The target was a surface antigen domain-containing protein from an unclassified Methylophaga, represented by a sequence that may cover only one domain.

Target sequence: MKGIIIMIATGLSLTINVFAETSNLEFLAGVEAGIDTATAMSDTDLEHTQHVLSAQPIGVAKSWYNEGTSTLYNIKIVKYFQQDKLACVNYDLMVQHNESLDIKPLTACLNHQGNWIASLS

The binder was a nanobody (VHH), numbered sequentially along its chain rather than by an antibody scheme.

Starting sequence: EVQLVESGGGLVQPGGSLRLSCAASDYDISFDLMGWYRQAPGKGREFVAAIESDGTTIYADSVKGRFTISRDNSKNTVYLQMNSLRAEDTAVYYCAAFLNTYERKDYWGQGTQVTVSS

In silico complex, binder last:
Amino acid sequence: MKGIIIMIATGLSLTINVFAETSNLEFLAGVEAGIDTATAMSDTDLEHTQHVLSAQPIGVAKSWYNEGTSTLYNIKIVKYFQQDKLACVNYDLMVQHNESLDIKPLTACLNHQGNWIASLS
Amino acid sequence: EVQLVESGGGLVQPGGSLRLSCAASDYDISFDLMGWYRQAPGKGREFVAAIESDGTTIYADSVKGRFTISRDNSKNTVYLQMNSLRAEDTAVYYCAAFLNTYERKDYWGQGTQVTVSS
């Protein structure tokens, strides 16, 4: 039975479904930029990230600047690969804010909706 | 070690122009992201412009249409052409290199003063 009709049946089915839905929490690639609110990606930054991860050749870096947070971002694609039949990417994210530079090696994979999802470790 | 030396600053009237240069030594900057930042007295350092190794440019909104960043890799140099200068452009201007090497490091010049005043 699909969806909600299972109210009568059962603890086991409900337990499995709740656990499975919880384990499917997804965050867009780039959320890792937010060590604090000053460097967290806006919706526009997350959209730039989606575009770059989909469009750029390996070894090509692309940058953009967020006026509202005074943050310069750069993404360099390191490698595309497949994991569990998902398309995945390794990339370096540079976050430059004021006089601070942070570079993070990150991984994202495409979900079934076509969005690059952070591989949080 | 990368050394960046800015030049071309000075005193200029509102509406005037200056061209800043940033010469790099001891390192070929052709493959790195290069940028210009500025710092006015009592303020934090703010982004002005950047240029990627492929020539793609990024500008802060406050300077779009007035400033042009460029690079000449044969001279290992980055430029900032500043037109239609305003009093609020008064700052020390810094060149930056964001190295995409195993060091993963940024380098900054010592700055050149730009003063826009009557």

The site lay mainly on the target's strands, where hydrophobic Leu72, Met94, Leu101 and Ile103 sat among polar and charged residues such as Lys62, Ser63, Lys76, Asp92 and Gln96. The nanobody met it with its framework and its CDR2 and CDR3 loops. All structures and binding effects described here were computed, not measured. Each round applied substitutions to the working design, the best nanobody up to that point.

## Round 1

Glu52Gly/Ile58Val/Asn100Ile altered two CDR2 residues and one in CDR3. Glu52 had packed against target Lys62 and Ser63 and hydrogen-bonded to the latter's backbone, while Ile58 had touched target Ser63 and Asn100 target Lys76. The modelled interface was plausibly as stable as before, and the working design stood. Gly52 made no lasting contact, but Val58 spanned target Ser63 to Tyr65, and Ile100 reached target Asn74, Asp92, Met94 and Ile103. The added packing may have offset the lost hydrogen bond.

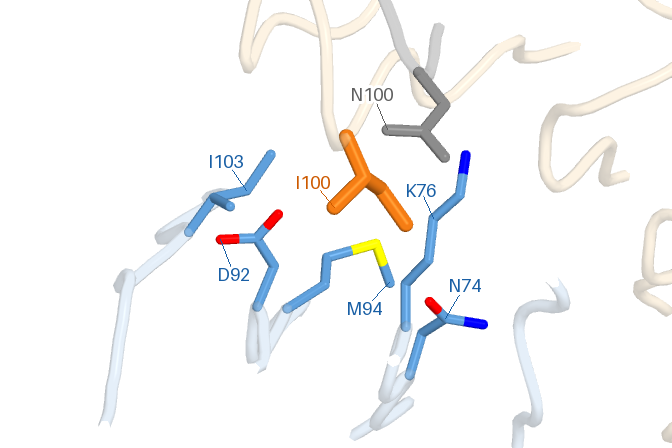
Asn100Ile beside target Asn74, Asp92, Met94 and Ile103, with the old side chain gray, the new one orange and target residues blue. These views use one predicted model apiece and draw its polar contacts as dashes; some don't hold up in repeat predictions, and the text doesn't count them.

## Round 2

Asp54Leu/Asn100Ser/Arg104Leu replaced Asn100 and two salt-bridging residues: Asp54 had paired with target Lys62, and Arg104, which also touched target Ile103, with target Asp92. In this model, the variant appeared no better or worse at binding, and was not adopted. Leu54 lost contact, Ser100 only grazed target Ile103, and Leu104 still packed against that residue. Neither bridge seemed essential, perhaps because water competes for exposed charges.

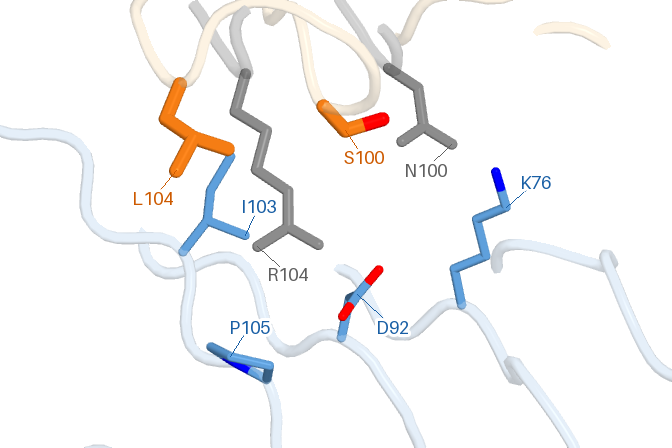
Arg104Leu and Asn100Ser near target Lys76, Asp92 and Ile103.

## Round 3

Glu52Arg/Asn100Pro reversed the charge beside target Lys62 and put proline where Asn100 had met target Lys76. For this variant, predicted binding probably deteriorated sharply, and it was dropped. No reliable pose emerged. Arginine might have been repelled by the target's lysine, or proline might have distorted CDR3.

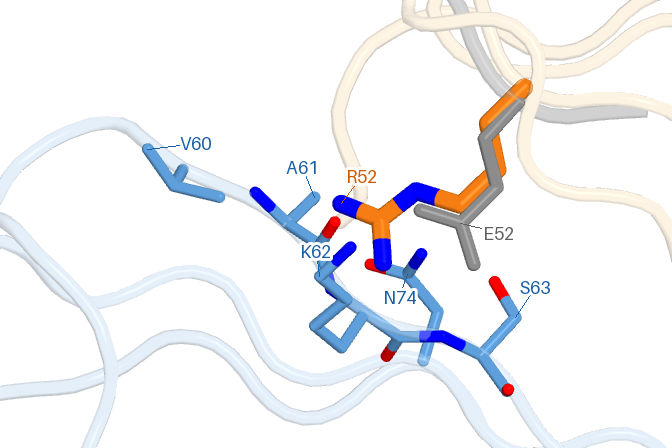
Glu52Arg laid onto the earlier design's pose, near target Lys62 and Ser63.

## Round 4

Thr101Ser/Lys105Arg made two conservative changes in CDR3. Thr101 had lacked a stable contact, and Lys105 had only brushed target Leu101. The pair seemed to enhance predicted affinity and entered the working design. Ser101 and Arg105 engaged the target no more than their predecessors, so the contacts did not explain the gain.

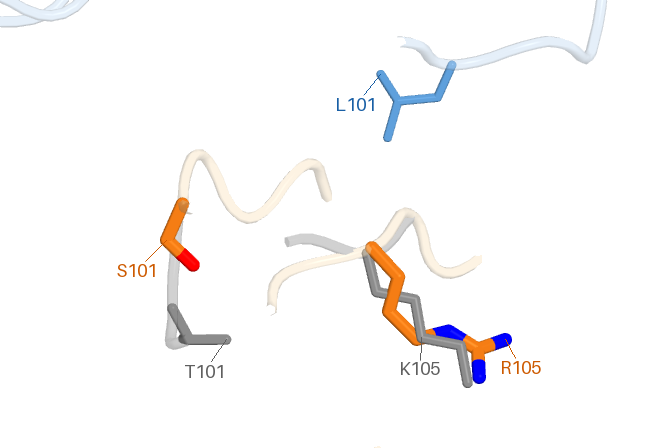
Lys105Arg and Thr101Ser with target Leu101.

## Round 5

Tyr102His/Arg105Ile changed a CDR3 tyrosine with no steady contact and the arginine that skimmed target Leu101. The computed interface was plausibly less stable, and the pair was set aside. Neither new residue held a contact. So small a change offered little explanation, although a branched hydrophobic side chain may have suited the loop poorly.

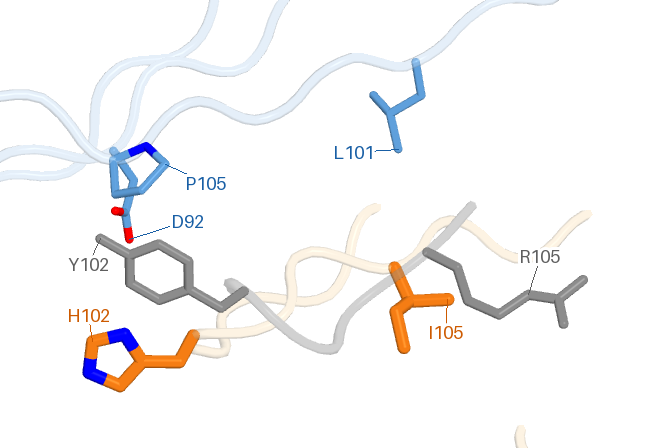
Arg105Ile and Tyr102His near target Asp92, Leu101 and Pro105.

## Round 6

Leu33Asn/Leu99Thr made two leucines polar. Leu33, in CDR1, had rested on target Met94, while Leu99 had scarcely reached target Ile103. In this model, the nanobody appeared much worse at binding, and both leucines stayed. The variant could not be placed with confidence. Either leucine might have supplied hydrophobic packing needed at the interface or between the loops.

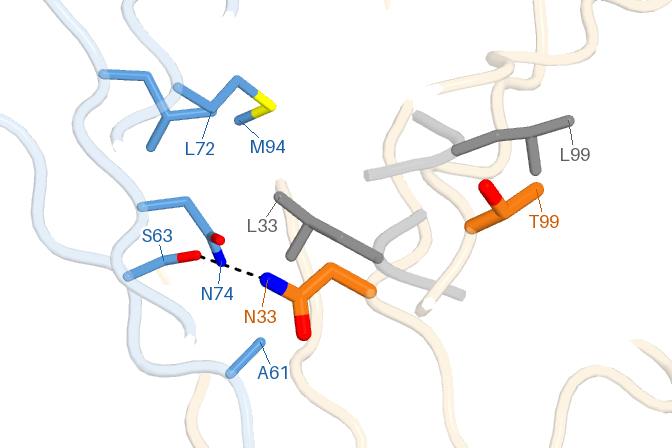
Leu33Asn and Leu99Thr with target Leu72, Asn74 and Met94.

## Round 7

Leu33Arg/Ser101Gly again replaced the leucine on target Met94, along with a serine that made no steady contact. Predicted binding probably deteriorated greatly, and the variant was discarded. Its pose was uncertain, but a long, charged side chain would be expected to fit poorly against methionine.

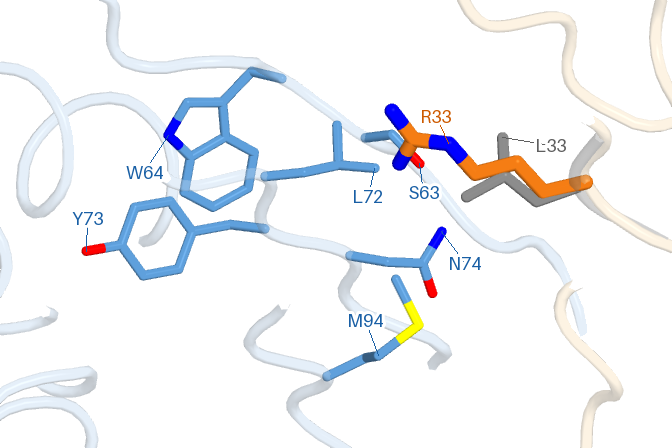
Leu33Arg laid onto the earlier design's pose, near target Ser63, Leu72 and Met94.

## Round 8

Leu33Tyr/Phe98Ser/Asp106Glu combined a change at Leu33 with two in CDR3, where Phe98 had covered target Met94 and Gln96 and Asp106 had touched target Leu101. The set seemed to diminish predicted affinity severely and was not kept. No dependable complex was obtained. Both residues packing on target Met94 had changed at once, which may have disrupted the hydrophobic center of the interface.

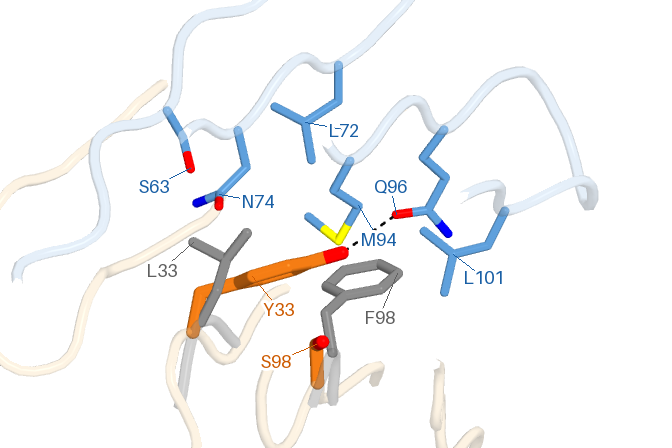
Leu33Tyr and Phe98Ser around target Leu72, Met94 and Gln96.

## Round 9

Asp54Glu/Ile58Thr/Phe98Val altered the partners of target Lys62, Ser63 and the Met94–Gln96 pair, respectively. The modelled interface was plausibly far less stable, and the working design remained. Again no pose could be trusted. Since positions 54 and 58 had tolerated other changes, loss of the aromatic ring was the likeliest cause, though it was not isolated.

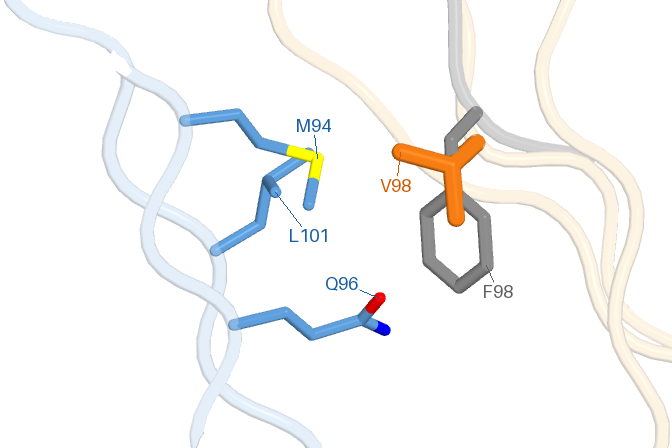
Phe98Val facing target Met94, Gln96 and Leu101.

## Round 10

Glu52Ser/Ile58Val/Asp106Ala shortened side chains that had contacted target Lys62, Ser63 and Leu101. In this model, the variant appeared worse at binding and was rejected. Ser52 and Ala106 kept only glancing contacts, Val58 shifted to target Trp64, and framework Arg45 no longer packed on target Glu99. Round 1 had tolerated valine at 58 and even glycine at 52, so the loss may have reflected the smaller residue at 106 or the absence of compensating packing from Ile100.

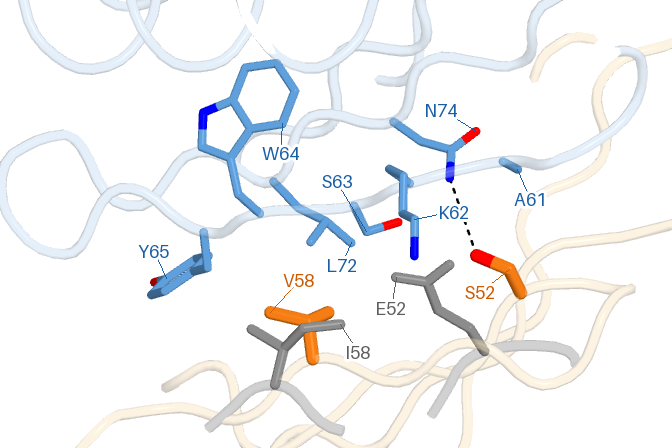
Glu52Ser and Ile58Val along target Lys62, Ser63 and Trp64.

## Round 11

Phe98Trp/Asp106Met enlarged the ring over target Met94 and Gln96 and removed the charge beside target Leu101. Predicted binding probably improved, and both substitutions were carried forward. Trp98 packed on target Leu72 and Met94 and hydrogen-bonded to target Gln96, while Met106 touched target Gln96 and Leu101. Framework Tyr37 exchanged its contacts with target Gln96 for packing on target Asn98. Tryptophan offers a broad face and a hydrogen-bond donor, and methionine suits a leucine neighbor, so either could have contributed.

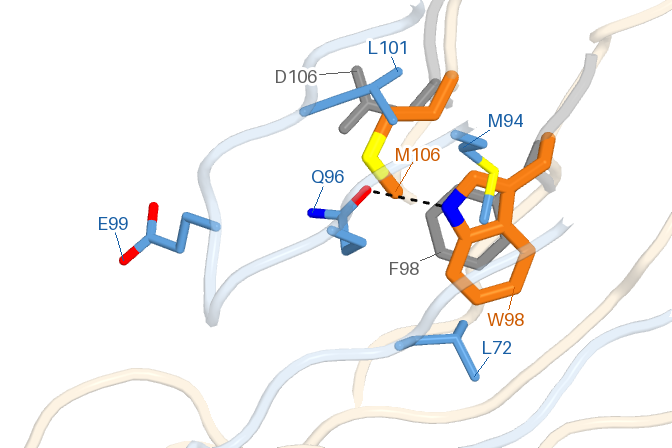
Phe98Trp and Asp106Met against target Leu72, Met94, Gln96 and Leu101.

## Round 12

Asp28Ser/Thr56Ala/Tyr102Pro changed one residue in each CDR. Only Thr56 had reached the target, lightly, at Lys62. The combination seemed to enhance predicted affinity and became the working design. None of the new residues made a steady contact, but the binder's Asp32 now packed on target Ala61 and Lys76 and formed a salt bridge with the lysine. The effect was probably indirect, perhaps through loop shape.

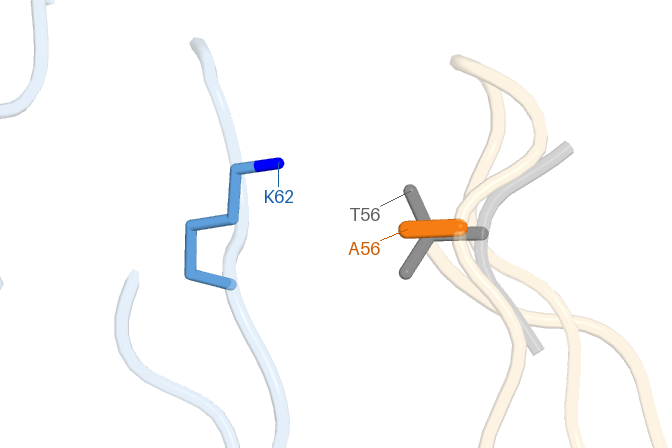
Thr56Ala near target Lys62.

## Round 13

Glu52Met/Trp98His replaced the glutamate, by now salt-bridged to target Lys62, and the tryptophan on target Leu72, Met94 and Gln96. The computed interface was plausibly much less stable, and the pair was abandoned. The nanobody adopted a different pose, with Met52 on target Tyr80 and His98 on target Leu110 and Gly114. Histidine may have been too small and polar to anchor the original site, although the lost glutamate could also have mattered.

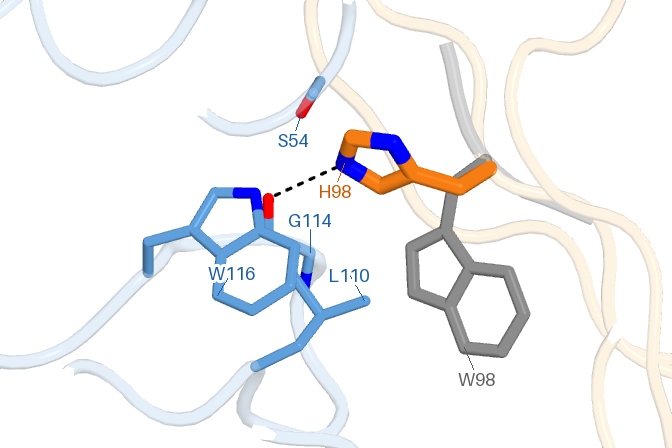
Trp98His, with the old binder laid onto the new pose, near target Leu110 and Gly114.

## Round 14

Ser101Gly/Arg104Gly/Arg105Lys altered CDR3. Ser101 had made a backbone hydrogen bond to target Asp92, Arg104 had bridged to that aspartate and packed on target Ile103 and Pro105, and Arg105 had grazed target Leu101 and Ile103. In this model, binding appeared no better or worse, so the working design was unchanged. All three replacements touched the target only faintly, while Asn100 gained a hydrogen bond to the backbone of target Asn74. Arg104 again looked dispensable despite its contacts.

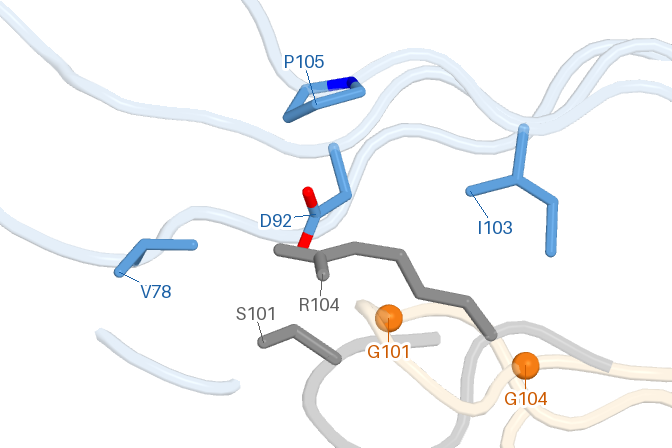
Arg104Gly and Ser101Gly near target Asp92, Ile103 and Pro105.

## Round 15

Leu33Tyr/Asp54Pro/Arg104Lys replaced the leucine, now lying against target Ser63, and the residues bridging to target Lys62 and Asp92. Predicted binding probably deteriorated markedly, and the variant was dropped. Both bridges disappeared, Tyr33 occupied target Leu72 and Met94, and Trp98 lost its packing on target Leu72 and its hydrogen bond to target Gln96. As the bridges had been expendable earlier, crowding of Trp98 by tyrosine was a likely cause, though proline might also have strained CDR2.

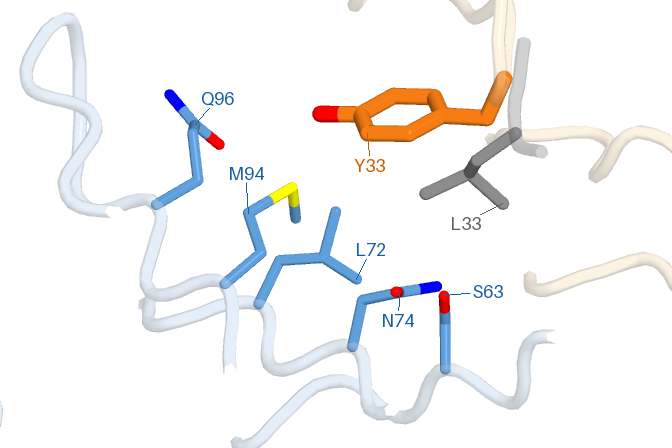
Leu33Tyr beside target Ser63, Leu72 and Met94.

## Round 16

Leu33Trp/Asn100Asp changed the leucine on target Ser63 and an asparagine that hydrogen-bonded to target Asn74 and packed on target Lys76 and Asp92. The pair seemed to diminish predicted affinity greatly and was not retained. Trp33 took over target Leu72, and Trp98 lost the same two contacts as in the previous round, again suggesting crowding. Asp100 gained a salt bridge to target Lys76 but lay close to target Asp92, where repulsion may have cancelled any benefit.

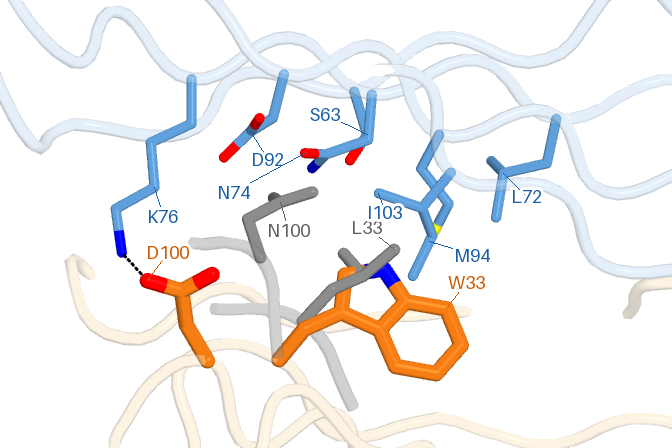
Asn100Asp and Leu33Trp with target Leu72, Lys76 and Asp92.

## Round 17

Leu33Ala/Glu52His/Arg105Ile replaced the leucine on target Ser63, the glutamate paired with target Lys62, and the arginine skimming target Leu101 and Ile103. The modelled interface was plausibly far less stable, and the set was rejected. No credible pose was found. Alanine might have left a cavity, but Arg105Ile had also featured in an earlier decline, and the cause could not be assigned.

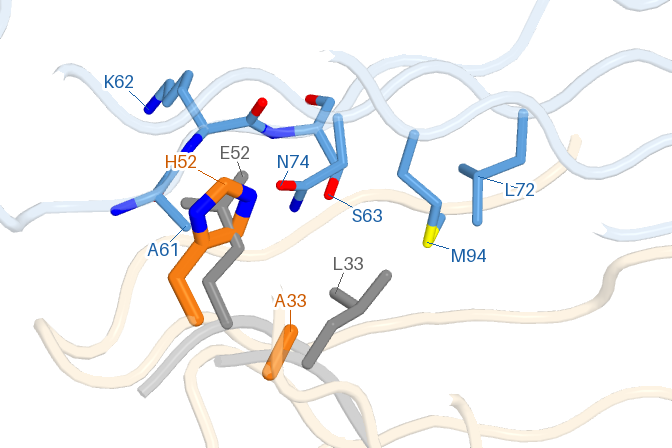
Glu52His and Leu33Ala near target Lys62, Ser63 and Met94.

## Round 18

Ile58Leu/Asn100Arg/Arg104His altered the isoleucine on target Ser63 and Tyr65 and two residues flanking target Asp92. In this model, the variant appeared much worse at binding and was discarded. Leu58 preserved its packing and Arg100 the hydrogen bond to target Asn74, but neither Arg100 nor His104 contacted target Asp92. The binder's Asp32 also stopped packing on target Ala61 and Lys76. A bulky cation beside that lysine may have disturbed this part of the interface.

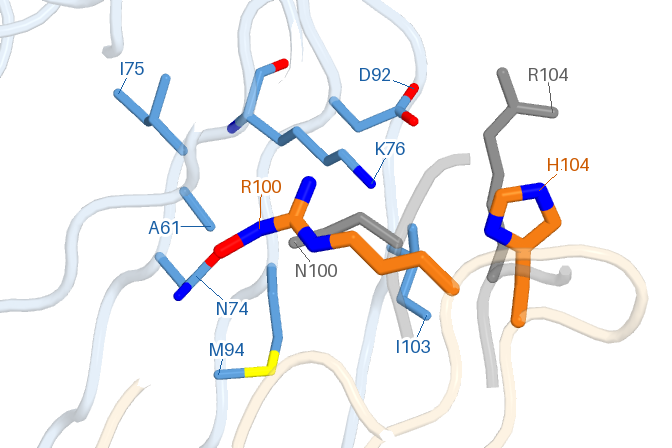
Asn100Arg and Arg104His near target Asn74, Lys76 and Asp92.

## What the target favored

The best design was that of round 12, carrying Asp28Ser/Thr56Ala/Phe98Trp/Thr101Ser/Tyr102Pro/Lys105Arg/Asp106Met. It was predicted to bind far better than the starting nanobody, with a confidently modelled interface.

Final sequence: EVQLVESGGGLVQPGGSLRLSCAASDYSISFDLMGWYRQAPGKGREFVAAIESDGATIYADSVKGRFTISRDNSKNTVYLQMNSLRAEDTAVYYCAAWLNSPERRMYWGQGTQVTVSS

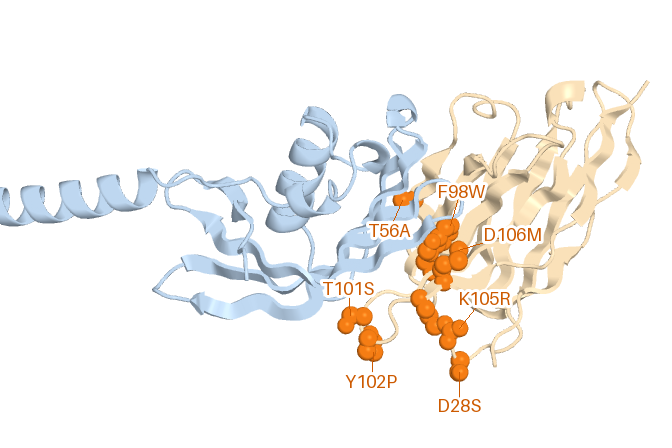
The whole final complex, with the target pale blue, the binder pale orange and side chains that differ from the start as orange spheres.

Because substitutions always came in groups, preferences at single positions remained inferences. The predictions favored a large aromatic residue at binder position 98, with tryptophan covering target Leu72 and Met94 and hydrogen-bonding to target Gln96. They favored leucine at 33, since every variant with a smaller, polar, charged or aromatic residue there fared far worse. Methionine at 106 suited target Leu101, and neutral residues other than proline were accepted at 100, between target Lys76 and Asp92.

Around this center, the best model placed Asp32 against target Lys76, Glu52 and Asp54 against target Lys62, and Ile58 and framework Phe47 on target Tyr65. Framework Tyr37, Arg45 and Asp61 also made contact but were never varied. The side chains at 52, 54 and 104 could be given up in some combinations, whereas changes with little direct contact, including Ser101, Pro102 and Arg105, accompanied gains. The predictions argued against shrinking residue 98, crowding it from position 33, placing a charge or proline at 100, and introducing arginine at 52 or isoleucine at 105.